Biochemist: The target is an HxlR family transcriptional regulator from Bacteroidota, possibly just one domain of it: MQVVEIIMKEIKKRSGCPVSSSLDLFGDKWSLLIVRDLMYYKKCTYGDFLKSDEKIATNILAARLSTLEDAGIIVKLDHPESKVKFLYQLSEKGINLLPVLIEMYIWGEKYFMLSEHHIEFLKEIKKDKQAFIDKLTGKMKKAIVSK

The starting minibinder is: GLEALMALSDEQLAAYLEKGKELASEVPESASFEEKHDYVVEKSNFPSLEELEEIEKEIEELPEGEKNSEETDVILGFIGNVHAGAPPVDPVKQ

Predicted starting complex, target first:
């Protein structure tokens, strides 16, 4: 009974469902936006993330960055030009969130106000969604491995 | 405030962070982040969490060119470094 209980506690969070487990990690309002910023906007410092349009509070940002690092989604590096700044980068695990963000983007563009800029971006994705995802993730993963 | 931190070099800011880590280690591990930081402020004249929050607000109110400067990025990095020691905040409450 002891061993089974210990194993069940360590494996089970709220449930065994992968969707539930994913939400336990990045189901807040901020975590996937940090990932978006790392992918699309070349944001890589604490100050960069604070400047996002959604205006995340300092303590929330710090906690989310810590959680994403502990989960292996991002890595925290010393900044080459400052002794007090960190440089944040996506890991391979983090890059694999691109398909999730793409599907959220597609769903959101159907139901929310569209700008002309987003319509053109979505058109490229819809040509061949999987090819788009594979190309981008491949590029990002090769950038990590080259070092 | 903001002007005082901006007068410090990157090296001086890093020294503050190192001294803060040393002082925080003198406090029981069970103490809250806020309690540890209060001790650091008392022992070293380190900015309080309230002062750091006001400095963030000052930066947000700066003209676009100034708030996006390297100097402000370093100050925000210093503040981010301070908060790196805090426990995670419950996402549901934020």

Structural biologist: Every structure and effect here is a computed prediction, with no binding measurements behind it.

Biochemist: The first design is E11D+A14I. In the binder's second helix, Glu11 forms a salt bridge with target Lys83, and both it and Ala14 rest against that lysine. What happens to binding?

Structural biologist: The prediction is that it suffers. Asp11 keeps the bridge and Ile14 reaches target Val84, but binder Asp10 and Leu17 lose packing. The bulkier isoleucine may unsettle the fit against this target loop.

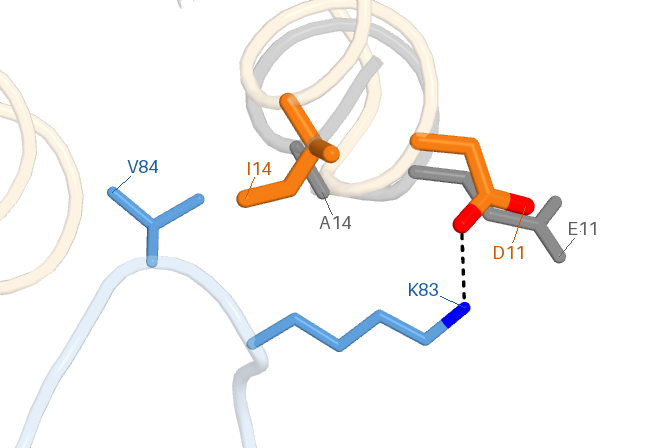
E11D+A14I beside target Lys83 and Val84, with old side chains gray, new ones orange and target residues blue. In every panel, a dashed line is a polar contact in that particular model; only those that persist from model to model count as bonds in the text.

Biochemist: Binder Glu56, in helix four, hydrogen-bonds to target Thr58, while loop residue Pro88 grazes target Ala63 and Thr67. Does E56N+P88A give better affinity than the start?

Structural biologist: Yes, better predicted affinity, making this the current lead. Asn56 only packs against Thr58, and Ala88 has no lasting contact. Binder Glu53 takes over the hydrogen bond, while Ile79 and His83 gain packing, suggesting a closer fit around Thr58.

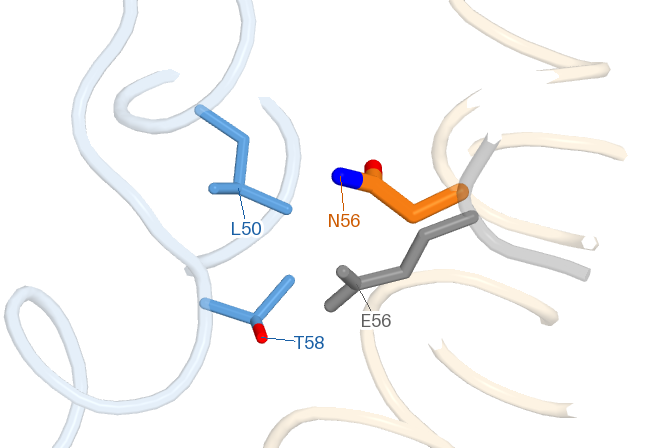
E56N with target Leu50 and Thr58.

Biochemist: Binder Gly77, in helix six, brushes target Val84 and Lys85. After G77M, how well does it bind?

Structural biologist: Probably far less well. No reliable bound arrangement emerges, perhaps because methionine needs room that glycine leaves for the target loop.

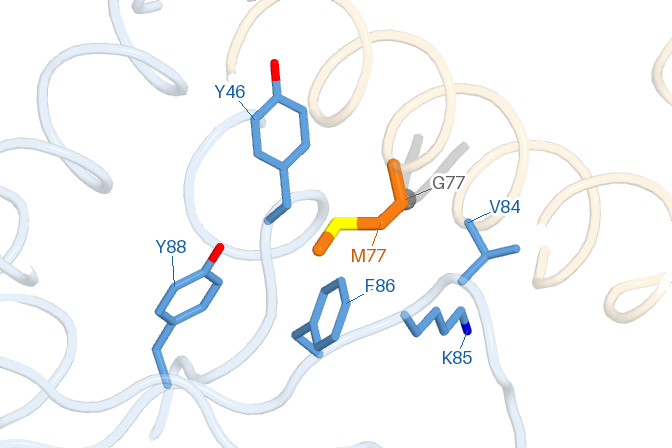
G77M near target Tyr46, Val84, Lys85 and Phe86.

Biochemist: In the same helix, Ile79 leans on target Thr58. Does I79V make a weaker binder?

Structural biologist: Not weaker, just equivalent in the prediction, so Ile79 stays. Valine touches Thr58 and also target Tyr46; either branched hydrophobic side chain seems adequate.

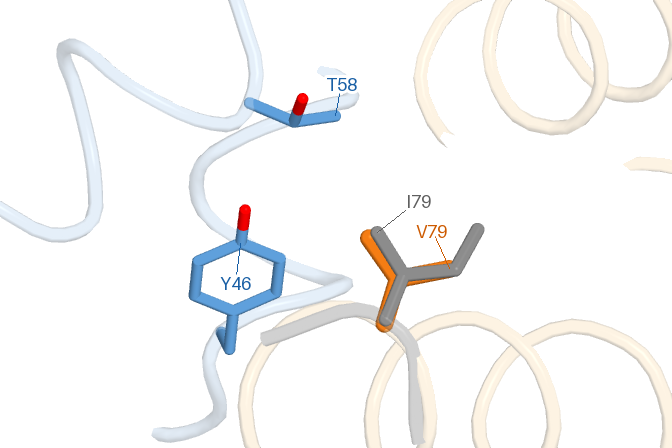
I79V with target Tyr46 and Thr58.

Biochemist: Binder Ala88 has no consistent partner on the target. Any effect from A88I?

Structural biologist: Essentially none is predicted, and alanine remains. Isoleucine finds no partner either, so its extra surface presumably goes unused.

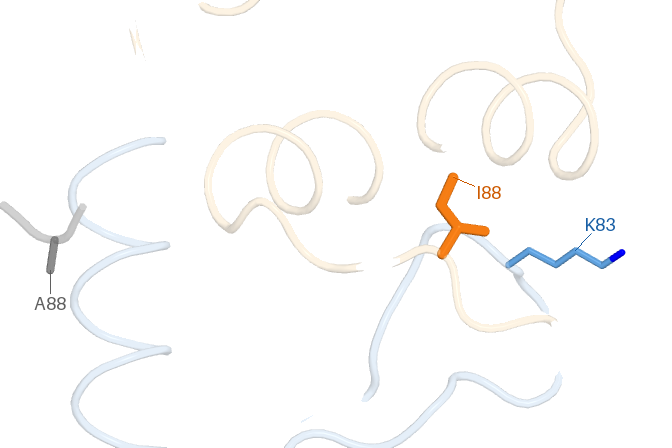
A88I and target Lys83, with the old binder laid onto the new pose.

Biochemist: In helix six, Glu70 pairs with target Lys85, and Leu76 sits against target Gly47 and Leu50. Does E70V+L76F beat the current lead's affinity?

Structural biologist: No, predicted affinity is much poorer, with no dependable pose. Valine cannot form the salt bridge, and phenylalanine may crowd the target helix; either could be responsible.

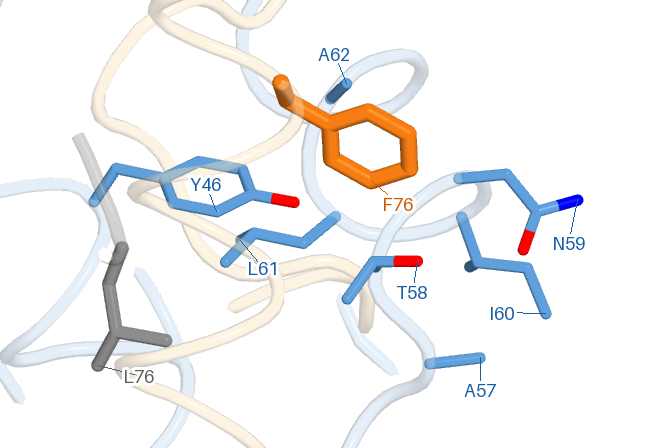
L76F laid onto the earlier design's pose, near target Tyr46, Thr58 and Leu61.

Biochemist: In the binder's tail, Pro87 makes no stable target contact and Val89 skims target Ala63. How well does it bind after P87V+V89P?

Structural biologist: Probably better than before, and it becomes the current lead. The pose shifts, with Val87 settling on target Ala62, Ala63 and Ser66, and Pro89 holding no contact. Those small helix residues plausibly suit a compact hydrophobic partner, though the two changes can't be separated.

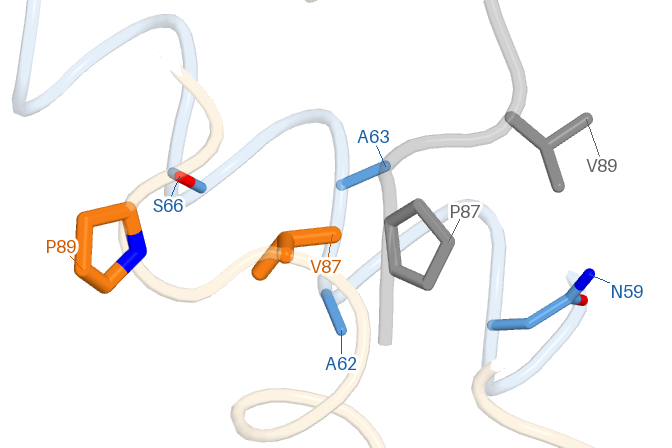
P87V+V89P beside target Ala62, Ala63 and Ser66.

Biochemist: Binder Glu53 hydrogen-bonds to target Thr58, and Phe78, in helix six, lightly touches target Val84. Does E53Y+F78M weaken binding?

Structural biologist: Yes, it is predicted to be much weaker. Tyr53 loses Thr58, Met78 still only grazes Val84, and the binder shifts, costing Asp10 and Val87 some packing. The missing hydrogen bond may contribute.

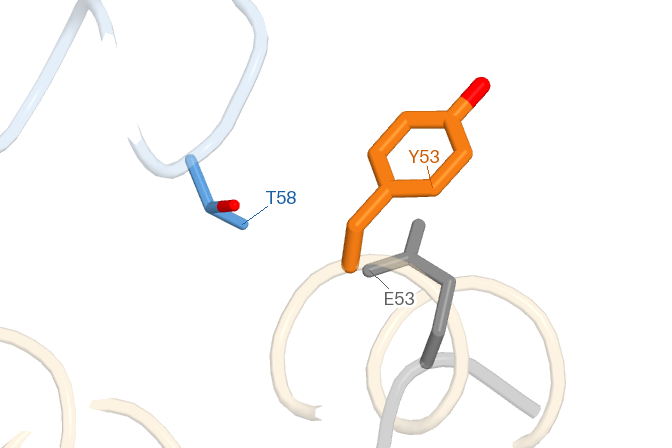
E53Y with target Thr58.

Biochemist: Back to binder Gly77, at the edge of target Val84 and Lys85. What does G77I do?

Structural biologist: It sharply impairs predicted binding, leaving no trustworthy pose. As with methionine, there is probably too little space for the side chain.

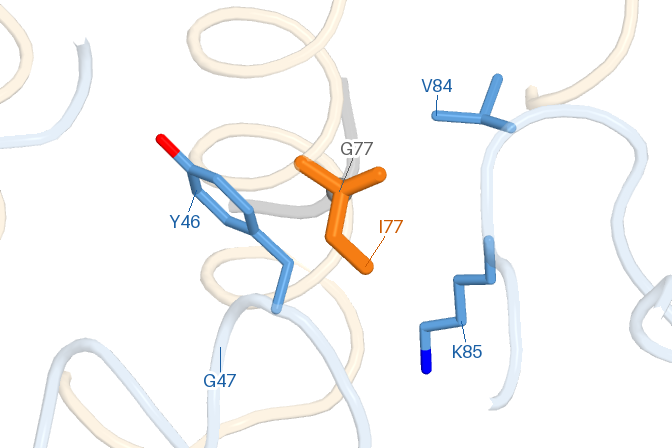
G77I near target Tyr46, Gly47, Val84 and Lys85.

Biochemist: Binder Glu70 now lies near the like charge of target Glu81, and Phe78 still skims target Val84. Does E70F+F78W improve on the current lead's affinity?

Structural biologist: No, computed affinity is poorer. Phe70 packs against Glu81 and target Lys85, while Trp78 packs on Val84 and forms a backbone hydrogen bond with it. Binder Asp10 and Val87 each lose some packing, but the contacts don't clearly explain the decline.

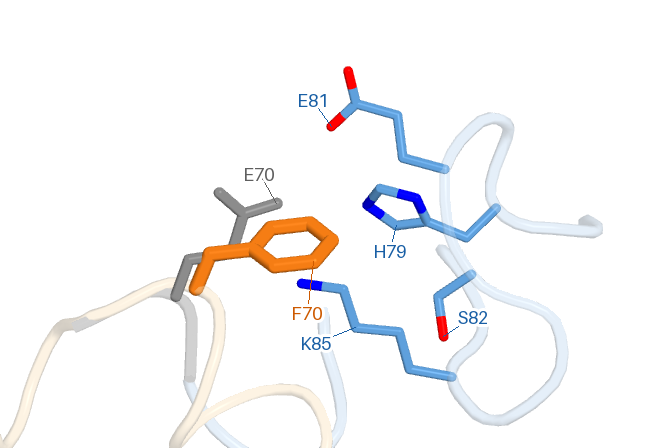
E70F with target Glu81 and Lys85.

Biochemist: Binder Leu76 rests on target Gly47, and Val87 on target Ala62, Ala63 and Ser66. Where does L76F+V87I leave binding?

Structural biologist: Probably far below the current lead. Phe76 spreads over target Gly47, Leu50 and Lys51, but Ile87 loses its hold. Both designs containing Phe76 fare badly, which casts suspicion on the ring, though it never appears alone.

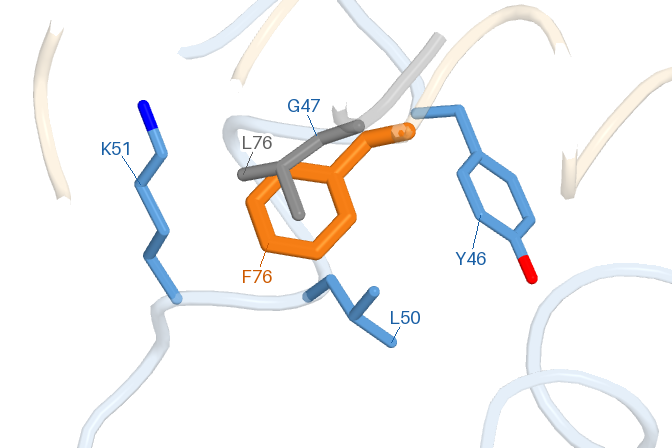
L76F against target Gly47, Leu50 and Lys51.

Biochemist: His83, in binder helix six, hydrogen-bonds to target Thr58 and packs against it and Asn59. Is binding weaker with H83Y?

Structural biologist: It is predicted to be stronger, in fact, giving a new current lead. Tyr83 keeps the packing without the hydrogen bond. Binder Leu76 gains target Lys51 and Lys93 hydrogen-bonds to target Ser66, while Ile79 and Val87 lose contacts. The larger ring may cover this patch better.

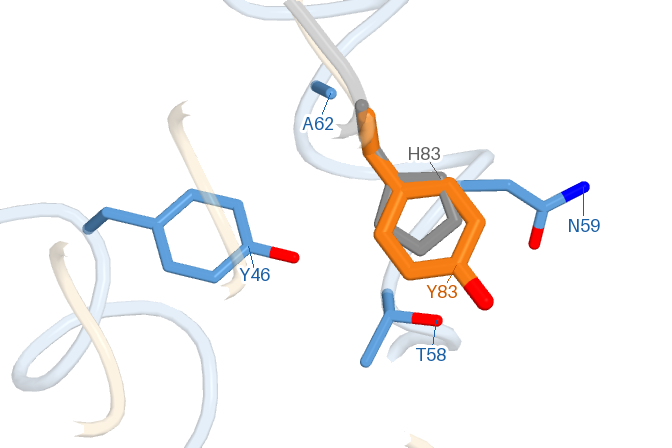
H83Y with target Thr58 and Asn59.

Biochemist: Binder Asp10 packs against target Ser82 and Lys83, hydrogen-bonding to the serine and the lysine's backbone. Phe78 just reaches target Val84. What is the effect of D10K+F78R?

Structural biologist: Predicted binding drops steeply, and no convincing pose remains. Lysine cannot accept aspartate's hydrogen bonds, and two new positive charges probably suit this lysine-bearing loop poorly.

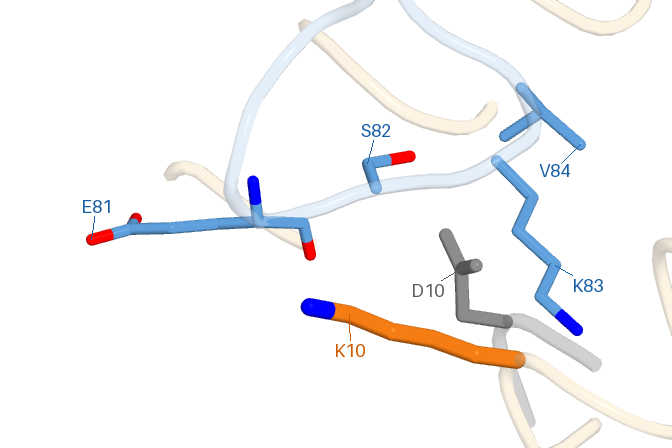
D10K laid onto the earlier design's pose, near target Ser82 and Lys83.

Biochemist: Binder Asp73, in helix six, hydrogen-bonds to target Thr45 and forms a salt bridge with Lys85, despite nearby target Asp48. Leu76 contacts target Gly47 and Lys51. Does D73Y+L76N raise affinity?

Structural biologist: No, expected affinity is far poorer, and the binder has no well-defined placement. Losing a charge pair and a hydrophobic contact together is a plausible cause.

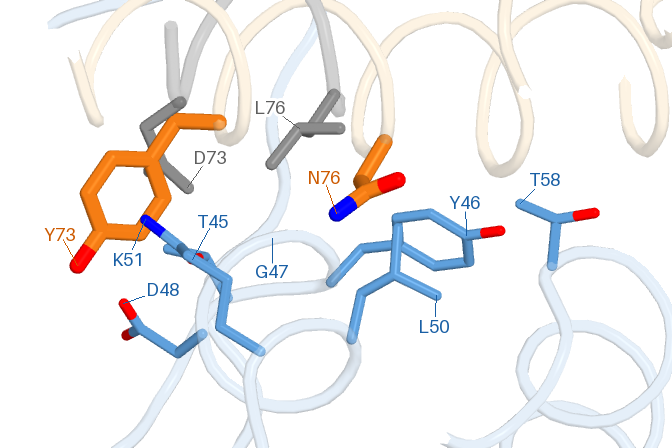
D73Y+L76N laid onto the earlier design's pose, near target Thr45, Gly47, Asp48 and Lys51.

Biochemist: Binder Asp73 links target Thr45 and Lys85, and neighbouring Val74 packs on that lysine. How well does D73Q+V74K bind?

Structural biologist: Probably much less well. Gln73 keeps the Thr45 hydrogen bond and touches target Gly47, but the salt bridge goes. Lys74 only brushes target Val84 and Lys85, and binder Leu17 leaves Val84. Trading a negative charge for a positive one beside Lys85 likely hurts.

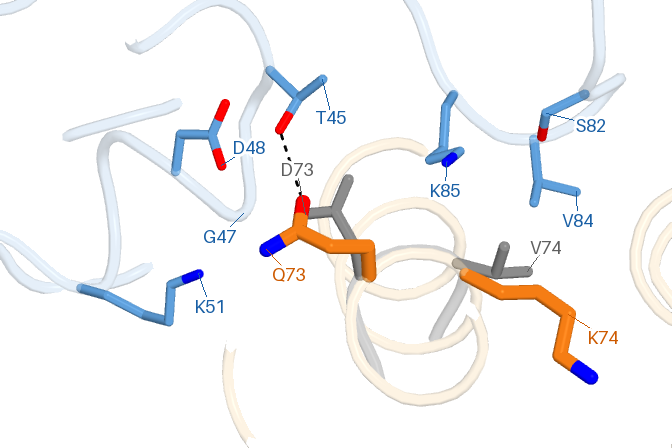
D73Q+V74K with target Thr45, Gly47, Val84 and Lys85.

Biochemist: Which design is best overall?

Structural biologist: The one carrying E56N+H83Y+P87V+P88A+V89P, with a confidently modelled interface and far better predicted binding than the start: GLEALMALSDEQLAAYLEKGKELASEVPESASFEEKHDYVVEKSNFPSLEELEEINKEIEELPEGEKNSEETDVILGFIGNVYAGAVAPDPVKQ

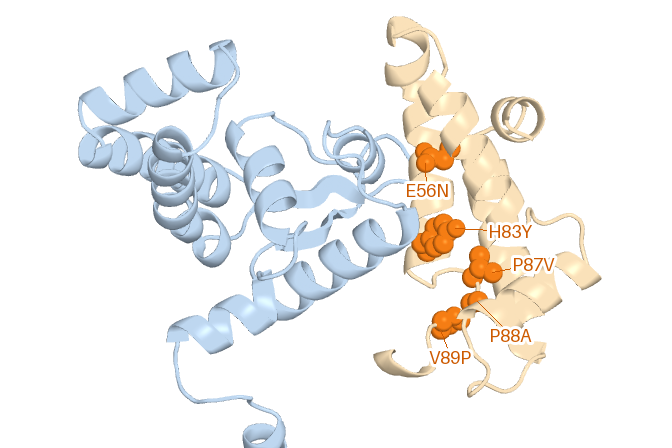
The final complex, with the target pale blue, the binder pale orange and side chains that differ from the start as orange spheres.

Biochemist: So what does this target want from a binder?

Structural biologist: The predictions favor acidic and hydrophobic partners for the target loop from Ser82 to Lys85. Binder Asp10 supplies hydrogen bonds, Glu70 and Asp73 pair with Lys85, and Ala14, Leu17 and Val74 provide packing. Binder Asn81 bonds to the backbone of target Val84.

Around target Thr58, they favor a hydrogen-bonding glutamate at binder position 53 and tyrosine at 83. Leucine at 76 suits target Gly47 and Lys51. Valine at 87 with proline at 89 helps, although the valine's packing later fades, while positions 79 and 88 tolerate the small hydrophobic swaps tried.

They argue against bulk at binder Gly77. More tentatively, since these changes come in pairs, they disfavor replacing Leu76 or Phe78, removing the acids at 10, 53, 70 or 73, and placing positive charge beside the target's Lys83 and Lys85.